A nanobody against a Chitinibacteraceae ferredoxin

The surface that the binder covers on this ferredoxin from Chitinibacteraceae is a patch of beta strands bordered by loops. The strands display aliphatic and aromatic side chains alongside a few polar ones, while the loops are rich in proline and glutamate. The binder is a 112-residue nanobody (VHH), numbered sequentially rather than by an antibody scheme.

Target sequence: MPAVTFVSEKLTSPLTVHGEPGQRLIEVVRDQVSAGTLPMSWRCGQGTCGACVVRLLHEGQPRPVHLSGIERNVLIRIGLMAPSAARDQPDSPELPRLACHVTLDRELFVYF

Starting binder: EVQLVESGGGLVQAGGSLRLSCVASGITSDLLAMAWYRQPPGNERDWVATIVLSKTYYADSVKGRFTVSRDNAKNTLYLQMNSLEPEDTATYYCWDHLRRIWGQGTLVTVSS

Structure prediction before any mutation:
Amino acid sequence: MPAVTFVSEKLTSPLTVHGEPGQRLIEVVRDQVSAGTLPMSWRCGQGTCGACVVRLLHEGQPRPVHLSGIERNVLIRIGLMAPSAARDQPDSPELPRLACHVTLDRELFVYF
Amino acid sequence: EVQLVESGGGLVQAGGSLRLSCVASGITSDLLAMAWYRQPPGNERDWVATIVLSKTYYADSVKGRFTVSRDNAKNTLYLQMNSLEPEDTATYYCWDHLRRIWGQGTLVTVSS
């Protein structure tokens, strides 16, 4: 059961919940927002609106990130990625991600 | 406004030790999610170590030699570097995941 820990200045303390392997991060976000425990914005959940921007740290060694064409294009449209950016990205602390395009497979720290 | 200032860098012989400090000023909350990165001359910035809450993570190249720690009462992040090697030569930066800010860096030079 991969643990997901949300960390933000909007939180009094970090929030840890457990997801299922293969679950999308946006599903965890929606559950916690509905429960009133996570003050995070989201809209469509389909990966096209750009409202679910987060930054990630996975447990262990950083792994290169391969963005889908959709995720890359949305990040460009909302001004968080240069139009020339490649789909293959290093696991940089500055790399923005869309929660709806992140799949849980190991412990994850989510910054918003 | 928040600033991060690194210190403790310098010239050291191979096999030696250094302790880097990163002092945060202007903060109103704890340093919950912090990291050290390094940029070797003429290269890109590489991940070194991360501390989130009570958990620590290290790049394979420094594991067992470097220790990251934090003193929230002093708003200070530390990197203890032991058994230094010439390949550890780099400018070391601290990074605040929540506030998405870099320090200005401190140069470490390890001579053979």

However plausible they look, all structures and binding effects here are computed, not measured. Each design is compared with the parent sequence, meaning the best one so far. The first parent is the starting binder, which has no reliably predicted position on the target.

Design 1. His97Phe, in CDR3, moves predicted binding downward. The edit replaces a ring that can hydrogen-bond with a purely hydrophobic one. Neither version settles into a dependable pose, so there are no contacts to explain the decline, and His97 stays.

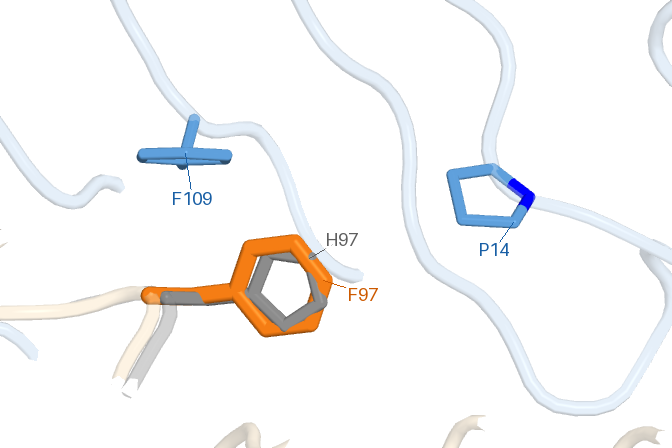
His97Phe near target Pro14 and Phe109, with the old binder laid onto the new pose; in the close-ups, the old side chain is gray, the new one orange and target residues blue. In every panel, a dashed line is a polar contact in that particular model; some don't hold up in repeat predictions, and the text doesn't count them.

Design 2. Arg100Glu, also in CDR3, is likely a setback for predicted binding. It turns a positive charge into a negative one, but the binder's placement is uncertain both before and after. The loss cannot be traced to any contact, and Arg100 is kept.

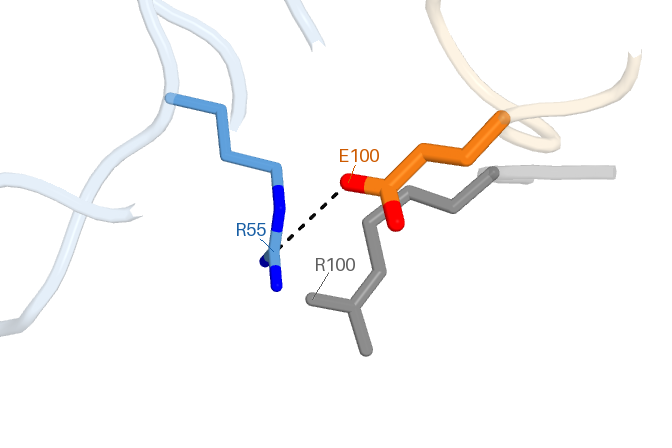
Arg100Glu, shown with target Arg55.

Design 3. For the Tyr57Gln variant, the predicted strength of binding grows. The binder now has a credible pose, in which Gln57 of CDR2 hydrogen-bonds to the backbone of target Asp91 and rests against target Pro93. A slim, flexible amide may fit beside this loop more easily than a bulky ring. This design becomes the parent sequence.

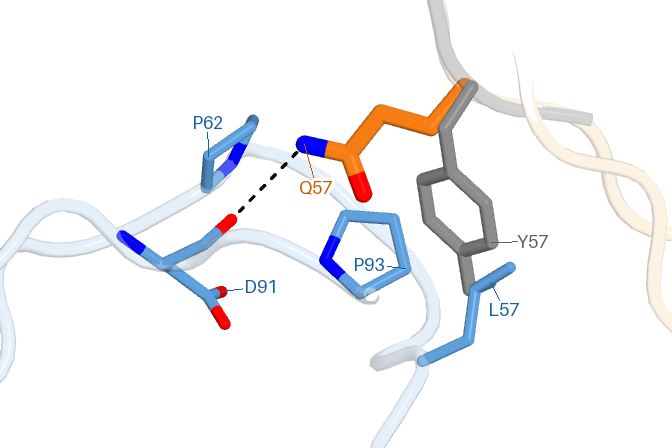
Tyr57Gln with target Leu57, Pro62, Asp91 and Pro93, the old binder laid onto the new pose.

Design 4. One would expect the Lys55Phe variant to bind the target much more weakly than the parent sequence. In the parent, Lys55 of CDR2 lies against target Leu57, Glu59 and Phe109. With phenylalanine, the model can no longer place the binder reliably. A ring looks reasonable for such a partly hydrophobic spot, so the contacts do not explain the result. The edit is dropped.

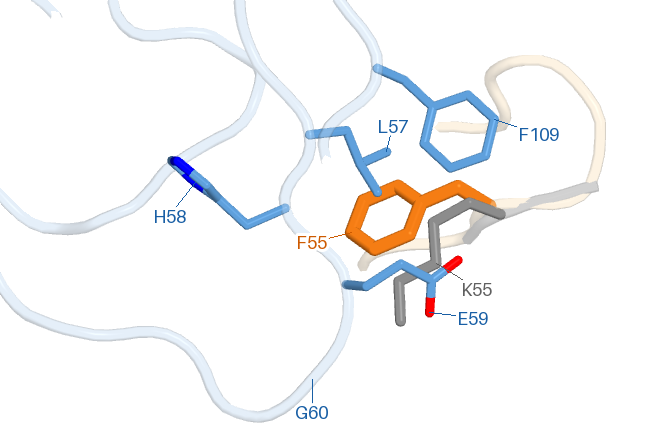
Lys55Phe laid onto the earlier design's pose, with target Leu57, His58, Glu59, Gly60 and Phe109.

Design 5. Together, Leu32Glu and Arg99Asn are predicted to strongly disfavor complex formation. In the parent, Leu32 of CDR1 touches target Val7, and Arg99 of CDR3 lies along target Glu9 and forms a salt bridge with it. The variant has no well-defined pose. Putting a charge against valine and removing the glutamate's partner could each be costly, but their effects cannot be separated. Neither edit is kept.

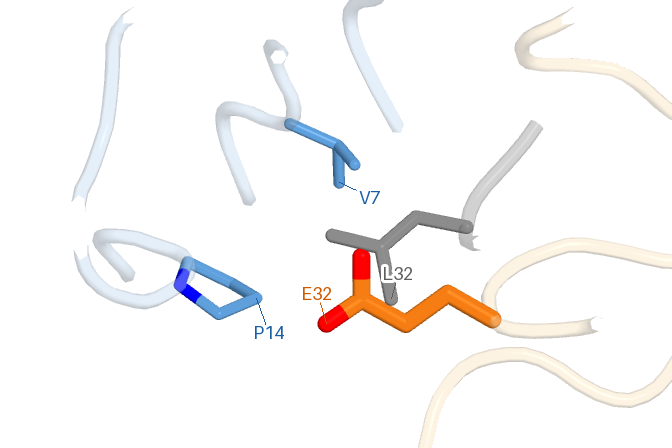
Leu32Glu, shown with target Val7 and Pro14.

Design 6. Once Ala35Thr and Leu53Ala are made, the binder is expected to grip the target more loosely. Leu53 of CDR2 spans target Val7, Pro14 and Phe109, whereas alanine reaches only Pro14. Position 35 merely grazes the target, at Glu94 before and Leu57 after. The pose shifts, rearranging framework contacts and breaking hydrogen bonds from binder Ser29 to target Glu9 and from binder Tyr37 to target Glu94. Lost hydrophobic cover is a plausible cause, though either edit could contribute. Both are discarded.

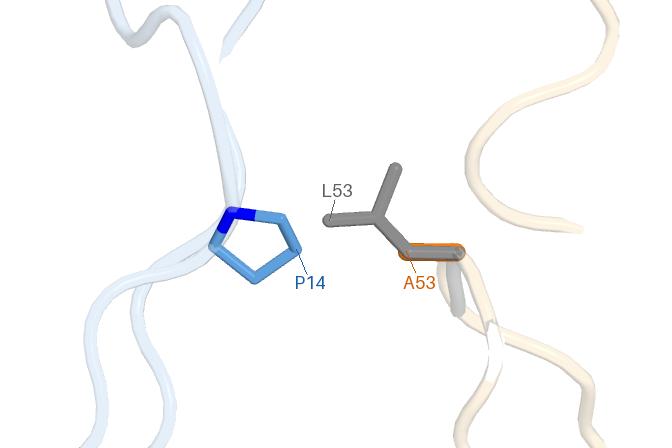
Leu53Ala with target Pro14, the old binder laid onto the new pose.

Design 7. Arg99Tyr sends predicted binding downward. The parent's arginine pairs with target Glu9, and a neutral tyrosine cannot make that salt bridge. The binder's position again becomes uncertain. Both designs that remove Arg99 lose a clear pose, which suggests that this charge pair helps anchor CDR3. Arg99 remains.

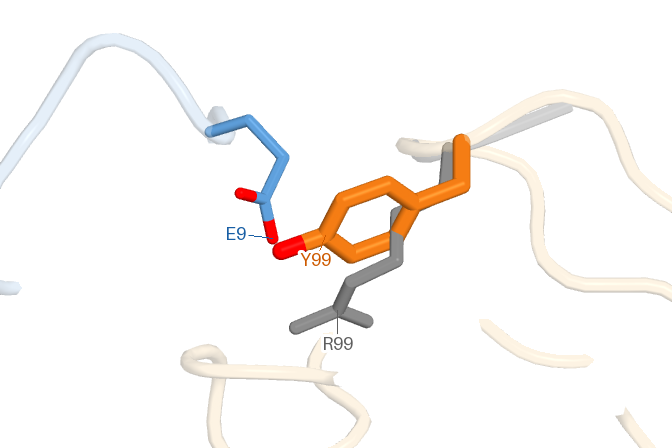
Arg99Tyr laid onto the earlier design's pose, with target Glu9.

Design 8. The pair Ala33Ser and Trp95Arg is likely a large improvement in predicted binding. Ala33 of CDR1 already sits against target Tyr111, and serine keeps that contact while adding a hydrogen bond. Trp95 of CDR3 has no lasting contact, whereas arginine forms a salt bridge with target Glu94. The pose also shifts: binder Trp47 moves from target Pro93 and Glu94 to Pro62, binder Val52 meets target Phe109, and binder Lys55 pairs with target Glu107. Binder Ser29 gives up its hydrogen bond to target Glu9. Both new side chains find complementary polar partners, so neither can take sole credit. Both enter the parent sequence.

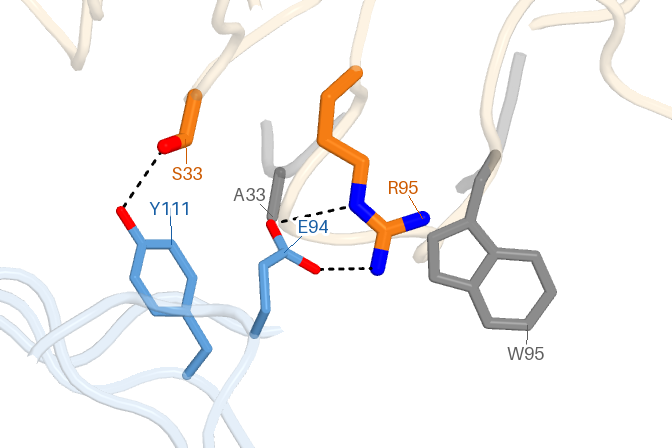
Ala33Ser and Trp95Arg, shown with target Glu94 and Tyr111.

Design 9. For the Leu53Arg variant, the computed strength of binding shrinks sharply. Leucine lies between target Pro14 and Phe109. Arginine keeps Pro14 but trades Phe109 for target Ser13, and it finds no salt bridge. A new contact between binder Thr50 and target Leu57 does not make up the difference. The site seems to prefer a nonpolar side chain that reaches Phe109, and Leu53 is retained.

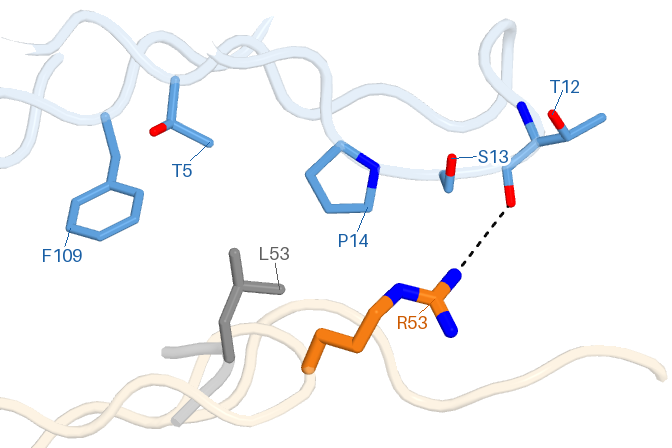
Leu53Arg, shown with target Thr5, Thr12, Ser13, Pro14 and Phe109.

Design 10. One would expect the Lys55Phe variant, built on the current parent sequence, to bind the target more tightly. Lysine's salt bridge to target Glu107 gives way to a ring nestled against target Leu57, Glu59, Gly60 and Phe109. Binder Leu32, Gln57 and Arg99 gain contacts with target Pro14, Pro62 and Glu9, respectively. These gains apparently outweigh the loss of hydrogen bonds to target His58 and Gln61 and of binder Val52's contact with target Leu57. The same edit fares badly in design 4, so the pose reached in design 8 may be what lets the ring fit. Phe55 is carried forward.

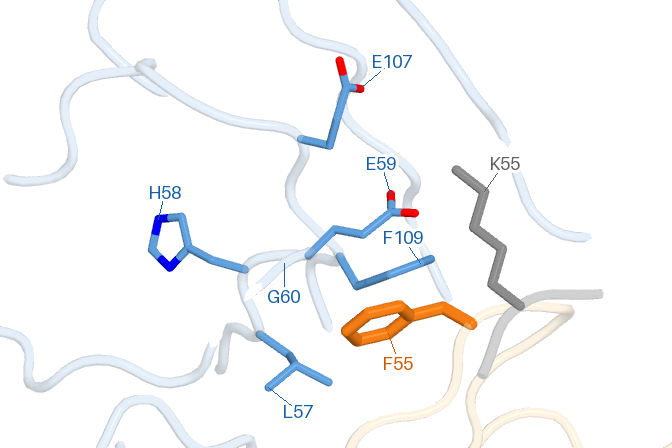
Lys55Phe, shown with target Leu57, His58, Glu59, Gly60, Glu107 and Phe109.

Design 11. Thr28Val seems to leave predicted complex formation about where it is. The edit swaps a hydroxyl for a methyl group in CDR1. Neither side chain stays in touch with the target, which probably explains the indifference. The parent sequence keeps Thr28.

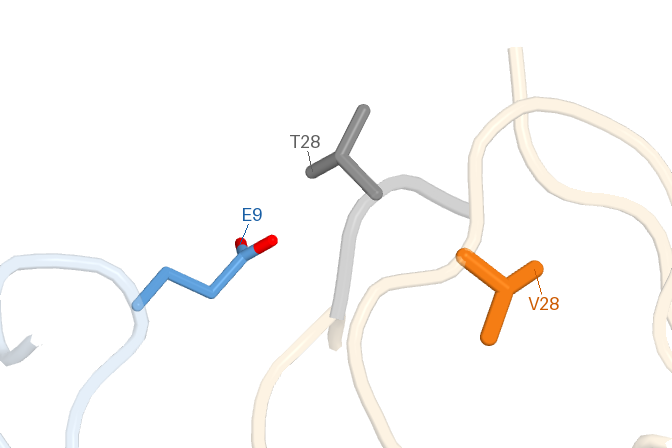
Thr28Val, shown with target Glu9.

Design 12. With Phe55Arg and Arg100Tyr in place, the binder is predicted to grip the target far more loosely. Binder Arg55 forms a salt bridge with target Glu107 but abandons the ring's contacts with target Leu57, Glu59, Gly60 and Phe109. Binder Gln57 also leaves target Pro62. In the parent, Arg100 sits close to the target's own Arg55, a pairing of like charges, and tyrosine instead leans against that residue. This looks like relief from repulsion, yet the design as a whole suffers. It cannot show how much each edit contributes, and both are dropped.

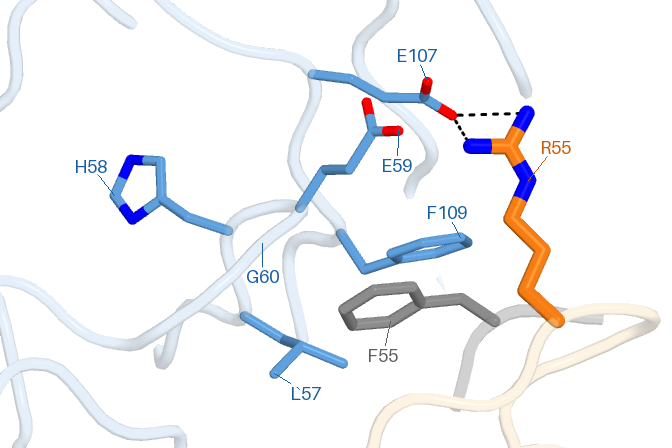
Phe55Arg, shown with target Leu57, His58, Glu59, Gly60, Glu107 and Phe109.

Design 13. Thr28Arg shifts predicted binding in no clear direction. Even this long, positive side chain finds no steady partner on the target. With threonine, valine and arginine all behaving alike, position 28 appears to lie outside the working interface. The parent sequence is unchanged.

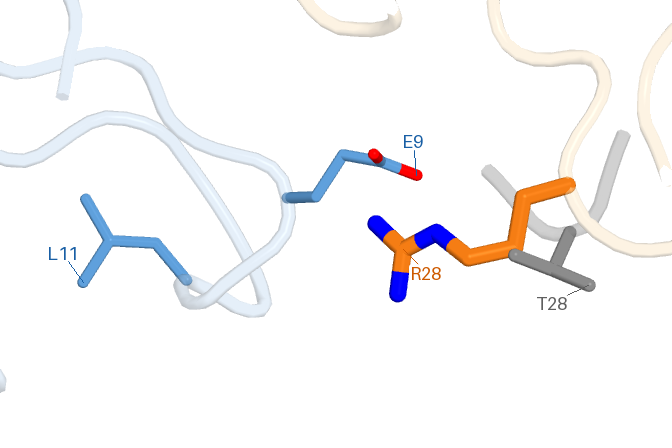
Thr28Arg, shown with target Glu9 and Leu11.

Design 14. Ser33Gly is likely a major setback for modelled binding. Serine both presses against target Tyr111 and hydrogen-bonds to it, while glycine hardly reaches it. Binder Phe55 and Gln57 also lose target Gly60 and Pro62, and new contacts from binder Tyr37 and His97 to target Glu94 do not compensate. This single edit supports an important role for Ser33, although it removes the hydroxyl and the packing together and may also loosen the backbone. Ser33 stays.

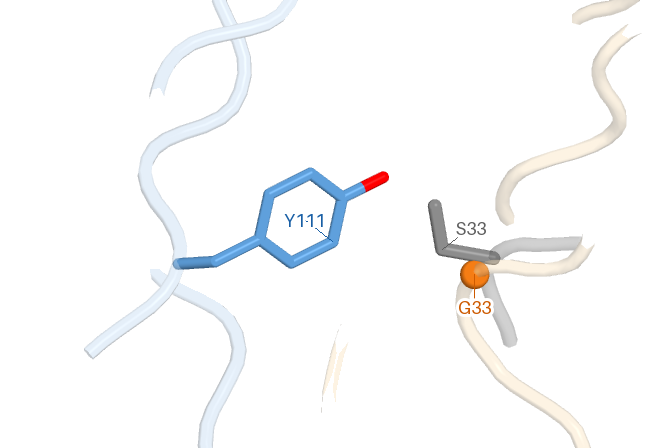
Ser33Gly, shown with target Tyr111.

Design 15. For the Leu53Trp variant, the predicted strength of binding falls steeply. Tryptophan touches target Thr5 and Pro14 but misses Phe109. Binder Phe55 also loses target Leu57, and binder Gln57 loses target Pro62, as though the large ring displaces CDR2. Hydrophobicity alone is apparently not enough: alanine, arginine and tryptophan all lack leucine's contact with Phe109, which points to a need for the right size and shape. Leu53 is kept.

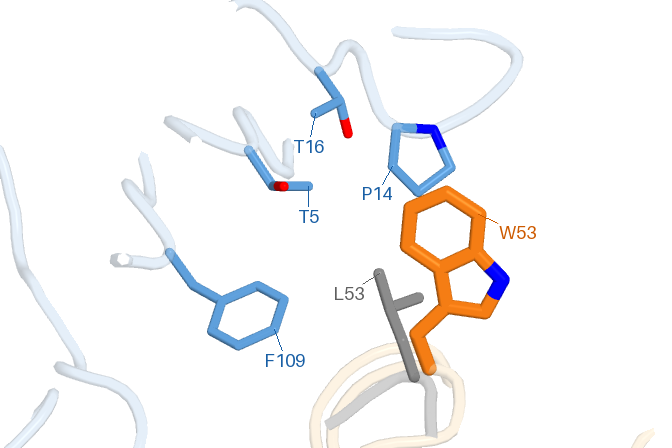
Leu53Trp, shown with target Thr5, Pro14, Thr16 and Phe109.

Design 16. One would expect the Phe55Arg variant to bind the target more weakly than the parent sequence. Arginine forms salt bridges with target Glu59 and Glu107 and still touches Phe109, but it gives up Leu57 and Gly60. Despite a few gains elsewhere, binder Leu32, Gln57 and Leu98 lose target Pro14, Pro62 and Tyr111, respectively. Exposed salt bridges compete with water, which may be why they cannot replace the ring in this pose. The decline is smaller than in design 12, suggesting that Arg100Tyr adds to the damage there. Phe55 remains.

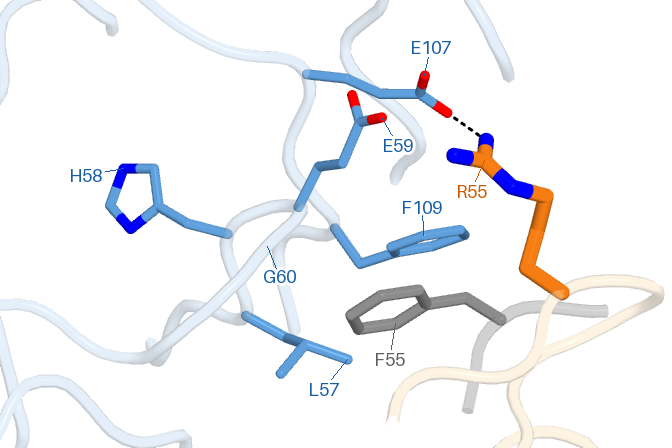
Phe55Arg, shown with target Leu57, His58, Glu59, Gly60, Glu107 and Phe109.

Design 17. Relative to the parent sequence, Leu98Met seems to leave predicted complex formation largely unaffected. Leu98 of CDR3 rests on target Val7 and Tyr111. The more flexible methionine keeps Val7 and exchanges Tyr111 for target Ser8 and Glu9, apparently an even trade. The edit is not adopted.

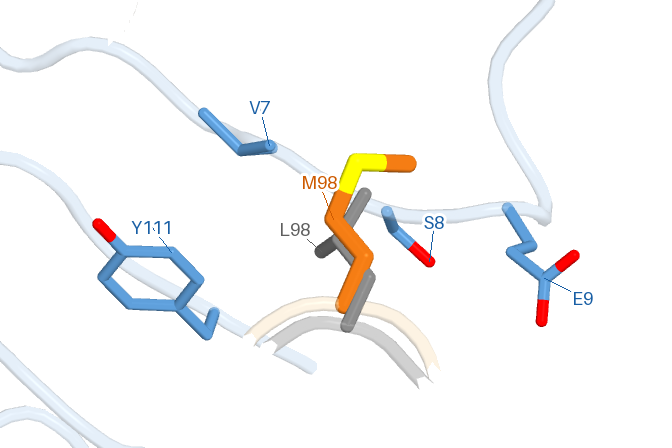
Leu98Met, shown with target Val7, Ser8, Glu9 and Tyr111.

The best binder overall is design 10, which carries Ala33Ser, Lys55Phe, Tyr57Gln and Trp95Arg. It is predicted to bind far better than the starting sequence, and its modelled interface is well defined.

Final binder: EVQLVESGGGLVQAGGSLRLSCVASGITSDLLSMAWYRQPPGNERDWVATIVLSFTQYADSVKGRFTVSRDNAKNTLYLQMNSLEPEDTATYYCRDHLRRIWGQGTLVTVSS

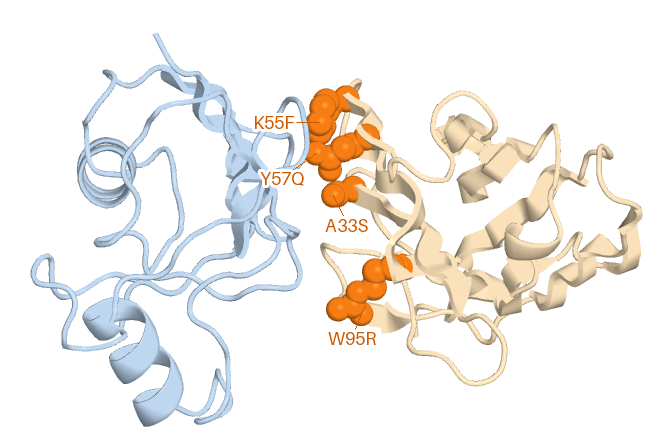
The whole final complex, with the target in pale blue, the binder in pale orange and the side chains that differ from the start as orange spheres.

On this target, the predictions favor a closely fitted hydrophobic center. In the final pose, that means a medium-sized aliphatic side chain at binder position 53, with leucine bridging target Pro14 and Phe109, and an aromatic ring at position 55, covering target Leu57, Phe109 and the adjoining loop. Binder Val52, Leu32 and Leu98 extend this cover across target Phe109, Pro14, Val7 and Tyr111, and methionine serves about equally well at 98. Binder His97 lies against target Pro93 and Tyr111.

Around that center, the predictions favor polar side chains with specific partners. Position 33 suits a small hydroxyl that bonds to target Tyr111, and arginines at 95 and 99 match target Glu94 and Glu9, although Arg95 is never tested alone. Glutamine at 57 ends up bonded to the backbone of target Gly60 and resting on target Pro62, with support from the framework's Trp47 on Pro62 and Lys63 on target Gln61.

The predictions argue against glycine at 33, a charged or oversized residue at 53, trading the ring at 55 for a positive charge in this pose, and removing Arg99. Position 28 offers little to gain, and neither design that replaces Arg100 helps, despite the like charge nearby. These preferences depend on context, since the same edit at position 55 is predicted to weaken one parent sequence and strengthen another.